The target was a bacterial phage ABA sandwich domain-containing protein.

Target sequence: MHFDNMIWRVFLEVNTRDKALKMISKIEQTLGHKIVLGTCERYWKDETLYEVDFTIPLNCSNIEQAVFKSLILANKINREWYVIGPYETQTNIWHFEGICSKPNFIGMNWANFIIENDIA

Starting nanobody, numbered sequentially rather than by an antibody scheme: QVQLQESGGGLVQPGGSLRLSCAASGFSIFFYEMSWVRQAPGEGREWVSSIIAVRDKIYYADSVKGRFTIARDNVKNTLYLLMDSLKSDDTAVYYCARDALVRRPTSWGQGTQVTVSS

The predicted pose of the binder on its target:
Amino acid sequence: MHFDNMIWRVFLEVNTRDKALKMISKIEQTLGHKIVLGTCERYWKDETLYEVDFTIPLNCSNIEQAVFKSLILANKINREWYVIGPYETQTNIWHFEGICSKPNFIGMNWANFIIENDIA
Amino acid sequence: QVQLQESGGGLVQPGGSLRLSCAASGFSIFFYEMSWVRQAPGEGREWVSSIIAVRDKIYYADSVKGRFTIARDNVKNTLYLLMDSLKSDDTAVYYCARDALVRRPTSWGQGTQVTVSS
């Protein structure tokens, strides 16, 4: 069983894509961990925001390590998270996610993460 | 299990009012982006309104601004759409949705029919 990735979605208060990419670099520095950028686009419901998703490699072999490592990483962005899980939805298929409404990171408006269980 | 159940639709005359409700279970609506989306016969789904309660953000489609109000009751974990000044163009099935998260698709209710006719 593998927990290979922590996957993030964030809203950034910037007015250009170049500024969003600079903030993504600052996020990477803050996490102290390599990230793999997904999409980075202006949020269609609110033009003051960019919507960004990215992946952090975890490479954990069990749920306990994956949850702990994820919480350590999440705490670098904010100290308080609304979490769901961890729990099994099926044998060896796990669910764990967090949401932060006002991250203590300048320019970040909202953040969500999930752990990906790569068995399927 | 995320579940969404809409209610409150019906037949109303032009200029009338309705209040739609969406009872949510399996998650707290306070932390998630919640939306109303409608679908008229033979057409695609049209976004109506969204709320992110924890950020005090509310958005409306131009077609409903000033006539519709999105609201919520966190204790009942229920989302509302207050519709005033209804027009025939508002006739549709109205769906409550929890918007997509990373690697998770939008969760939908079954919908409630609103019919505006003279």

Every structure and every change in binding described here was computed, and none was measured.

The first mutant combined D99E and A100E in the binder's CDR3. D99 had formed a salt bridge with target K45, while A100 only grazed target R9. Predicted affinity rose, and this became the working design. The new glutamates made little contact with those partners, but binder F31, I52 and V54 settled against target I84, W110 and Y82, respectively, as a few other contacts lapsed. The benefit may have come from a shift in the overall fit, and neither edit could be credited alone.

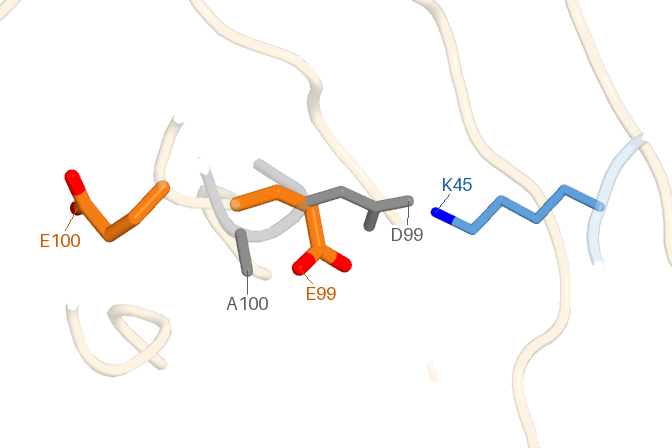
D99E and A100E near target K45, with old side chains in gray, new ones in orange and target residues in blue. Dashes in these pictures mark polar contacts in a single prediction; only those that persist from model to model count as bonds in the text.

Next, E33D shortened a CDR1 glutamate that had a hydrogen bond to target Y43 and a salt bridge to target K45. The mutant was predicted to bind more weakly and was set aside. Aspartate kept both interactions, but among other shifts, the binder's framework residue W47 came away from target W44 and K45. Holding the same partners with a shorter side chain may have cost packing nearby.

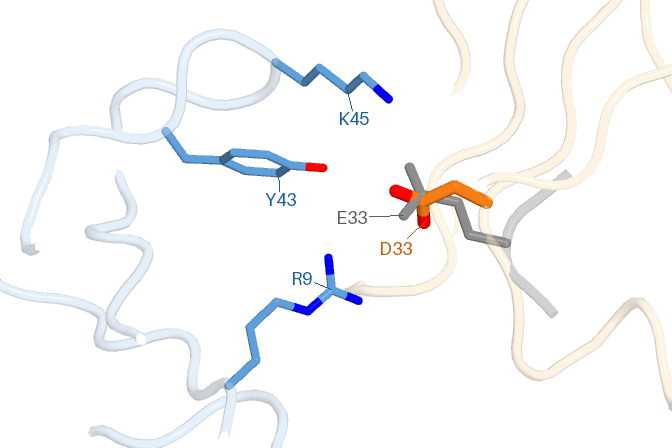
E33D beside target R9, Y43 and K45.

R104K exchanged one positive side chain for another at a CDR3 position with no consistent target contact in the working design. Predicted binding was essentially unchanged, so arginine stayed. The lysine merely brushed target I114, which suggested that neither residue contributed much.

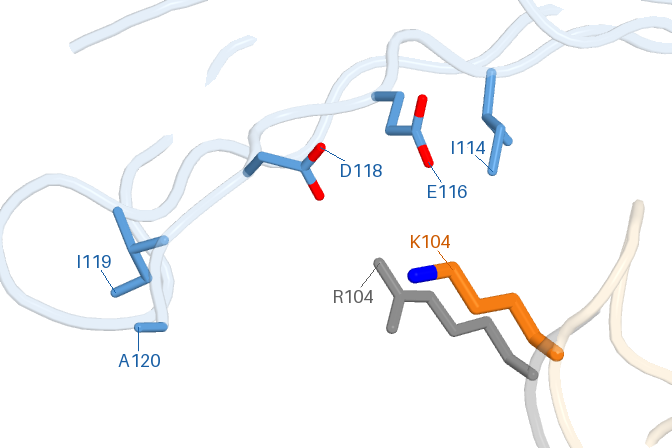
R104K with target I114, E116 and D118.

In CDR2, R55S replaced an arginine that lay against target S101 and hydrogen-bonded to its backbone. This mutant was predicted to bind more tightly and became the working design. Serine hardly reached S101, but the backbone of binder A53 gained a hydrogen bond to target W110, and binder K57 formed a salt bridge with target D46. Binder E33 lost its bond to target Y43. Removing the long side chain probably let the rest of CDR2 sit more favorably.

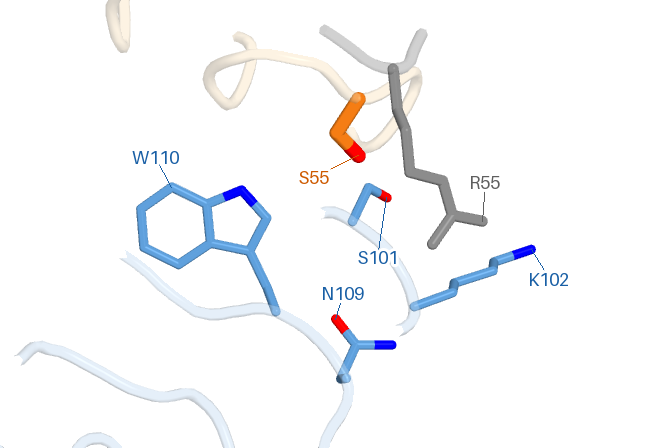
R55S near target S101, K102, N109 and W110.

S50D and V54W then changed two CDR2 residues together. S50 had nestled against target K45 and hydrogen-bonded to it, while V54 touched target Y82 and I99. Predicted affinity fell sharply. The binder could not be placed on the target with confidence, leaving no new contacts to interpret. Either the added charge or the much larger ring could have been responsible.

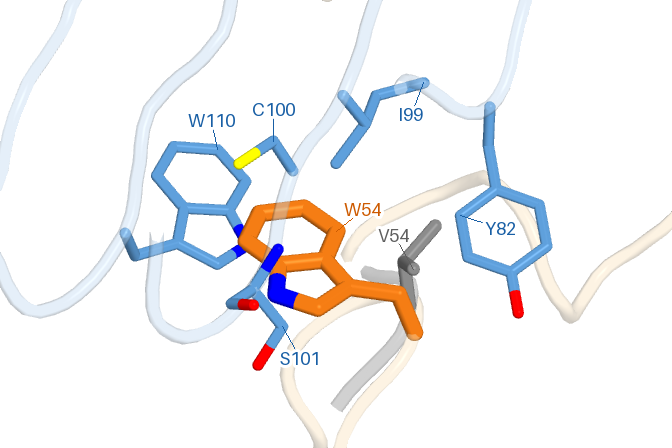
V54W, with the mutant laid onto the working design's pose, near target Y82, I99, S101 and W110.

Another mutant paired S50Y with V54W, again altering the serine at target K45 and the valine at target Y82 and I99. It too was predicted to bind far more weakly, and no reliable arrangement of the complex emerged. Crowding by two aromatic rings was plausible. Although V54W appeared in both mutants, both also removed S50, so the cause remained open.

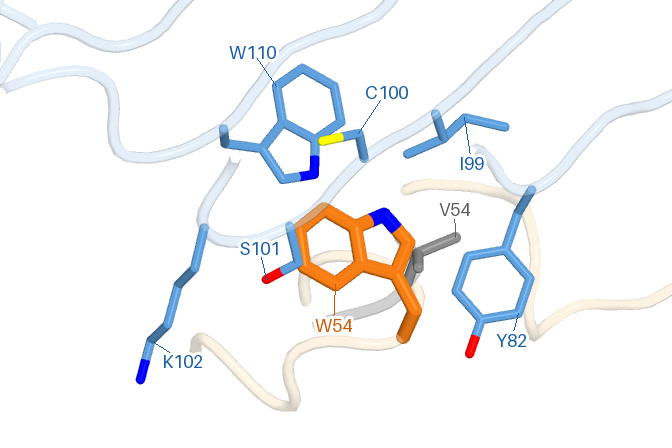
V54W in the S50Y mutant, overlaid on the working design's pose, with target Y82, I99, K102 and W110.

S50N came with A53S. The old serine had bonded to target K45, and the alanine's backbone to target W110. The result was a large drop in predicted affinity. S53 preserved the backbone bond, whereas N50 touched K45 without hydrogen-bonding to it. Binder K57 also traded its salt bridge with target D46 for a bond to target N109. Serine's small hydroxyl may have suited the space beside K45, although this pair did not isolate it.

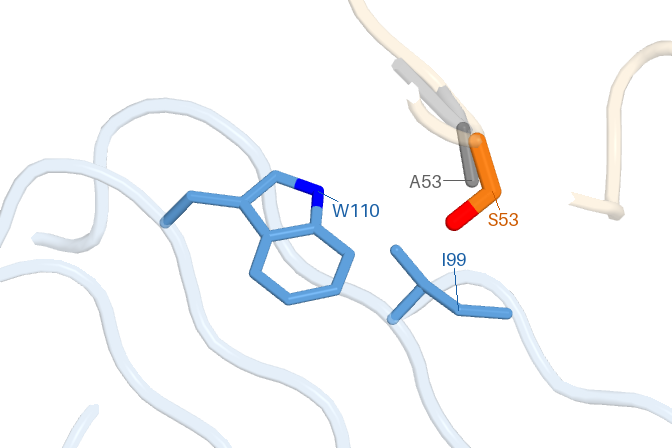
A53S beside target I99 and W110.

A53V and V54D altered the alanine whose backbone bonded to target W110 and the valine resting on target Y82 and I99. Predicted binding weakened. V53 now lay against target I99 and S101 without the backbone bond, and D54 gave up the valine's packing for a hydrogen bond to S101. A charged group was probably a poor substitute on this nonpolar patch, and extra bulk at position 53 may have displaced the loop.

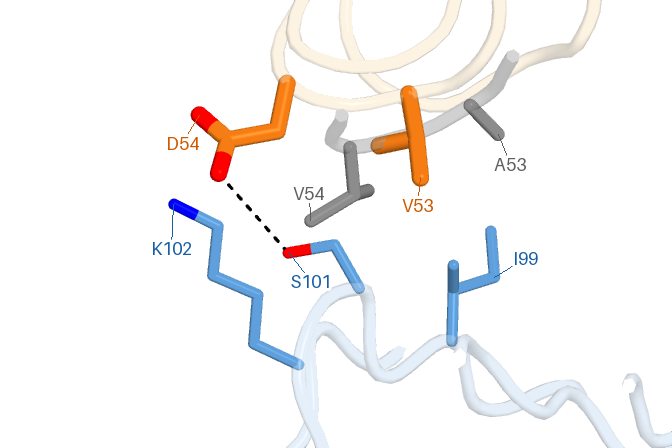
A53V and V54D near target I99, S101 and K102, with the old binder laid onto the new pose.

Back in CDR1, Y32T and E33A removed a ring that leaned on target I84 and a carboxylate that by now bridged target R9 and K45. Predicted affinity fell steeply, and the modelled complex was too uncertain to read. Losing nonpolar packing and charge pairing at once may have left this loop with too little grip.

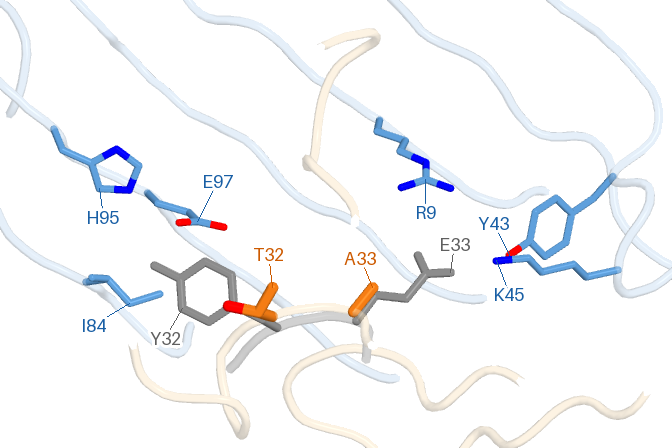
Y32T and E33A with target R9, Y43, K45 and I84.

A53F and V54I put larger nonpolar residues at the backbone contact with target W110 and the packing contact with target Y82 and I99. This mutant was predicted to bind more weakly. F53 found no lasting partner, while I54 moved to target S101, touching it and bonding through its own backbone. Several polar contacts appeared elsewhere, but binder F30 left target Y82. The loop seemed to accommodate added bulk poorly, even without a new charge.

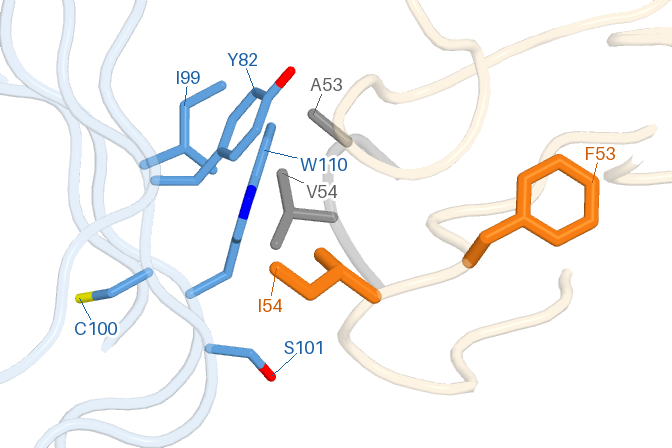
A53F and V54I among target Y82, I99, S101 and W110.

In CDR3, L101Q replaced a leucine lying against target R9 and I114, and R104A removed an arginine that now hydrogen-bonded to target H95. Predicted affinity held about level, and neither edit was kept. Q101 bonded to target E97, reached R9 through its backbone and touched target W110 and N112. A104 had no stable contact. The new polar interactions may have offset the losses, which included the bridge from binder E33 to target R9.

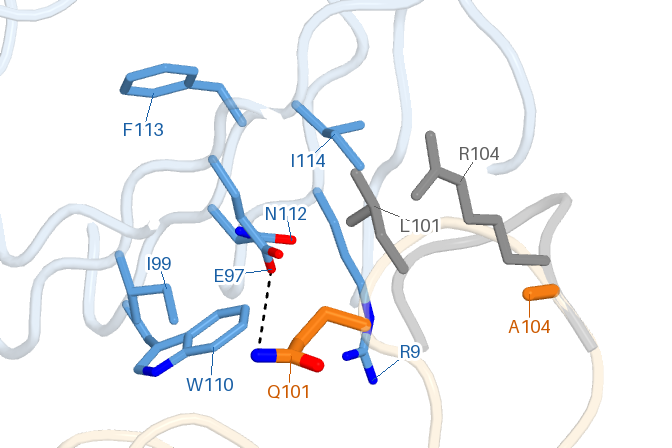
L101Q and R104A with target R9, E97, W110, N112 and I114.

F31W enlarged a ring seated on target Y82 and I84, while S55E lengthened a serine that scarcely met target S101. Binding was predicted to be much weaker. W31 kept Y82 but exchanged I84 for target I99, and E55 formed a salt bridge with target K102. Meanwhile, binder I52 and A53 both lost hold of target W110. The new charge pair apparently could not make up for the disturbed fit.

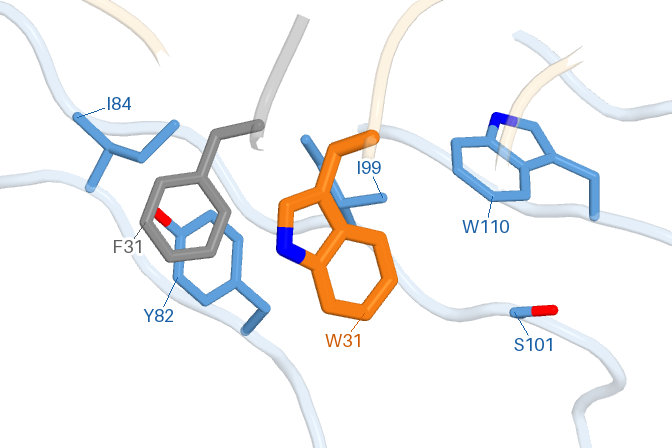
F31W near target Y82, I84, I99 and W110.

Y59N removed a CDR2 tyrosine that lay across target Y43, K45 and D46 and hydrogen-bonded to D46. Predicted affinity fell. Of those contacts, asparagine retained only the packing against K45. This single edit suggested that tyrosine was useful for both its broad ring and a hydroxyl able to reach the target's carboxylate.

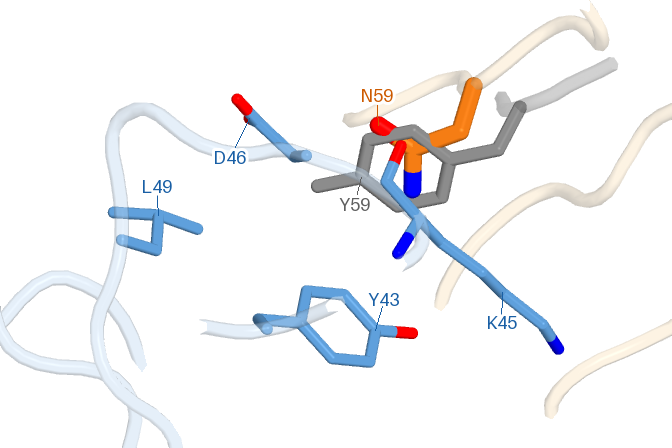
Y59N beside target Y43, K45, D46 and L49.

K57P replaced the CDR2 lysine that paired with target D46. The mutant was predicted to bind far more weakly. Proline made no persistent contact, and the bond from binder A53 to target W110 disappeared, along with the packing of binder Y59 on target Y43. Beyond removing a charge, proline restricts the backbone and may have reshaped the loop.

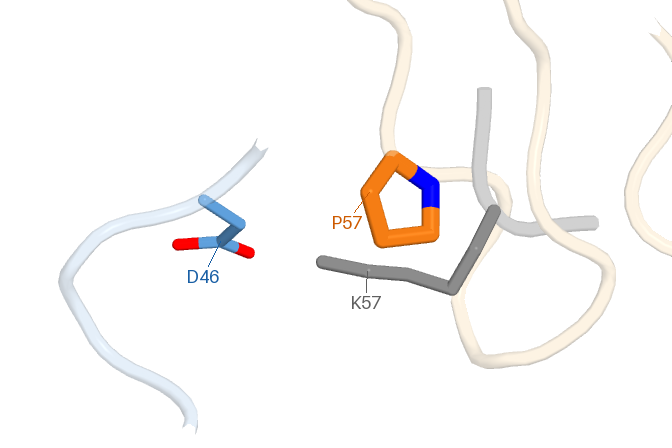
K57P with target D46.

A53V returned alongside Y59W, changing the alanine bonded to target W110 and the tyrosine spanning target Y43, K45 and D46. A large fall in predicted affinity followed. Tryptophan reproduced the tyrosine's contacts, including the hydrogen bond, but V53 had no regular partner and binder V54 slipped off target I99. This fitted the earlier hints that position 53 had little room, though a cost from tryptophan could not be excluded.

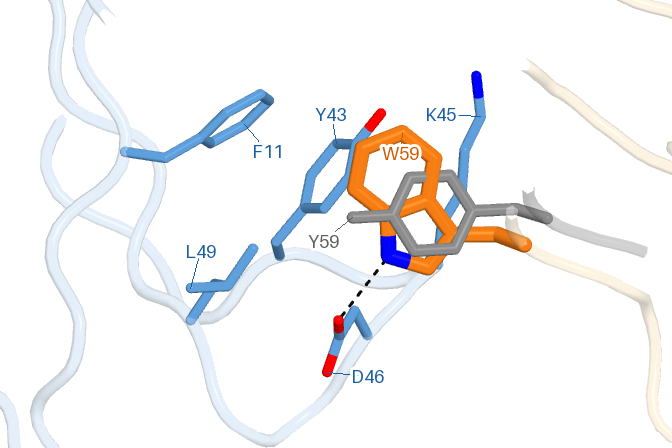
Y59W among target F11, Y43, K45, D46 and L49.

I52L and R103H changed a CDR2 isoleucine resting on target W110 and a CDR3 arginine resting on target I7. Predicted binding weakened greatly. Leucine still touched W110, but histidine made no dependable contact, and binder K57 lost its salt bridge to target D46. Either histidine's shorter reach or leucine's different branching might have mattered.

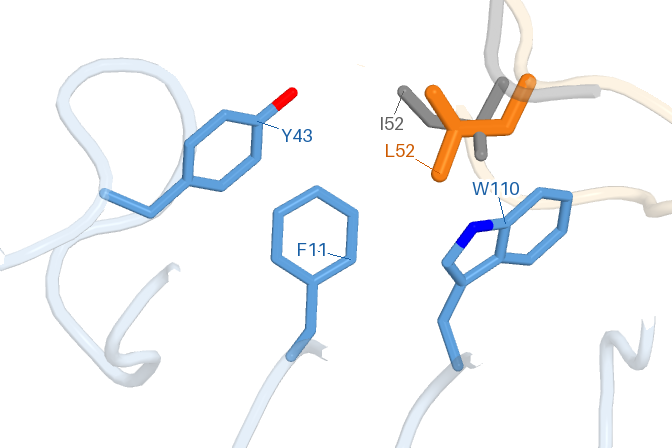
I52L near target F11, Y43 and W110.

F31Y added just a hydroxyl to the CDR1 ring on target Y82 and I84. Predicted affinity dropped sharply. Tyrosine touched the same residues, so the contacts did not explain the loss. One possibility was the cost of burying a polar group without a hydrogen-bond partner.

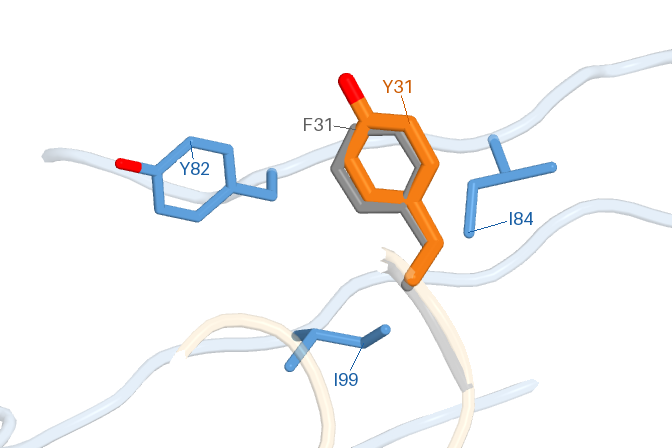
F31Y beside target Y82, I84 and I99.

S50Q lengthened the serine bonded to target K45, and V102K replaced a CDR3 valine that only skimmed target D53. This pair was predicted to bind much more weakly. Q50 hydrogen-bonded to target Y43 and K45, and the new lysine formed a salt bridge with target D53, but binder E33 lost its bridge to K45. Glutamine may have crowded the groups around K45, a reminder that added polar contacts need not improve a design.

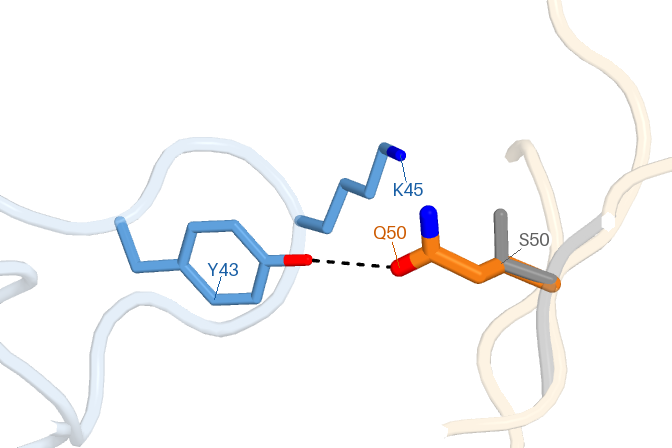
S50Q with target Y43 and K45.

E33D was tried again, now in the working design carrying R55S, where the glutamate formed salt bridges with target R9 and K45. Predicted affinity rose, and the edit was kept. Aspartate paired only with R9. Binder V54 gained contact with target S101, and binder K57 left target D46 to bond with target N109 and lie against target W110, while binder A53 lost its backbone bond. Only R55S distinguished this mutant from the earlier E33D, so the preferred length at position 33 probably depended on how CDR2 sat.

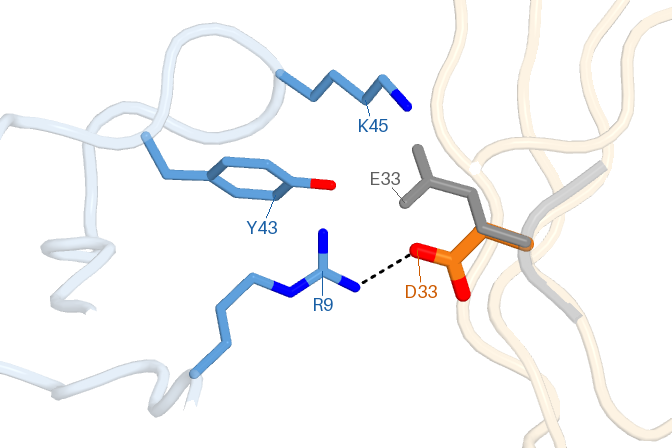
E33D in the design carrying R55S, with target R9, Y43 and K45.

That mutant was the best design overall, carrying E33D, R55S, D99E and A100E. It was predicted to bind far more tightly than the starting nanobody, with moderate confidence in the modelled interface.

Final sequence: QVQLQESGGGLVQPGGSLRLSCAASGFSIFFYDMSWVRQAPGEGREWVSSIIAVSDKIYYADSVKGRFTIARDNVKNTLYLLMDSLKSDDTAVYYCAREELVRRPTSWGQGTQVTVSS

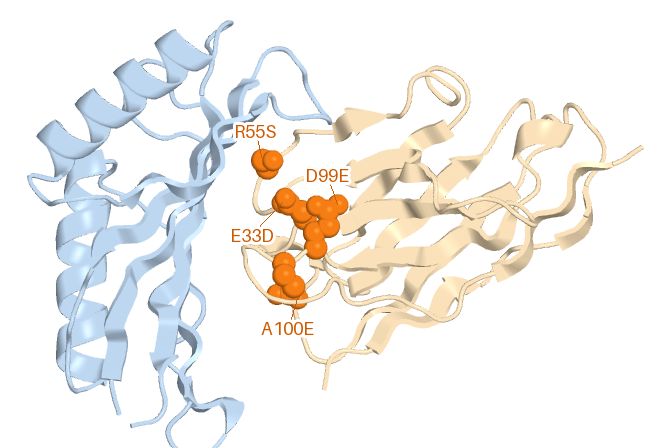
The final complex, with the target in pale blue, the binder in pale orange and side chains that differ from the start as orange spheres.

For this target, the predictions favored closely fitted nonpolar side chains on the strand surface formed by Y82, I84, I99 and W110. Binder F30, F31, Y32, I52 and V54 covered that patch, with the clearest preference being phenylalanine over tyrosine at position 31. In CDR3, L101 and V102 added packing around target I114 and I7, while position 104 tolerated change.

Around target K45 and D46, the favored binder offered a small hydroxyl at position 50, tyrosine at 59, the framework ring of W47 and an acidic residue at 99. It also had an acid at 33 facing target R9, with aspartate preferred only once position 55 was serine, and a flexible lysine at 57 able to reach either target D46 or N109.

The predictions argued against proline at binder position 57 and against losing the ring at 59. With less certainty, because those edits came in pairs, they also disfavored larger residues at 50 and 53, bulk or charge at 54, and trimming 32 and 33 together. Above all, they favored preserving the fit of CDR1 and CDR2 over adding hydrogen bonds or salt bridges at its expense.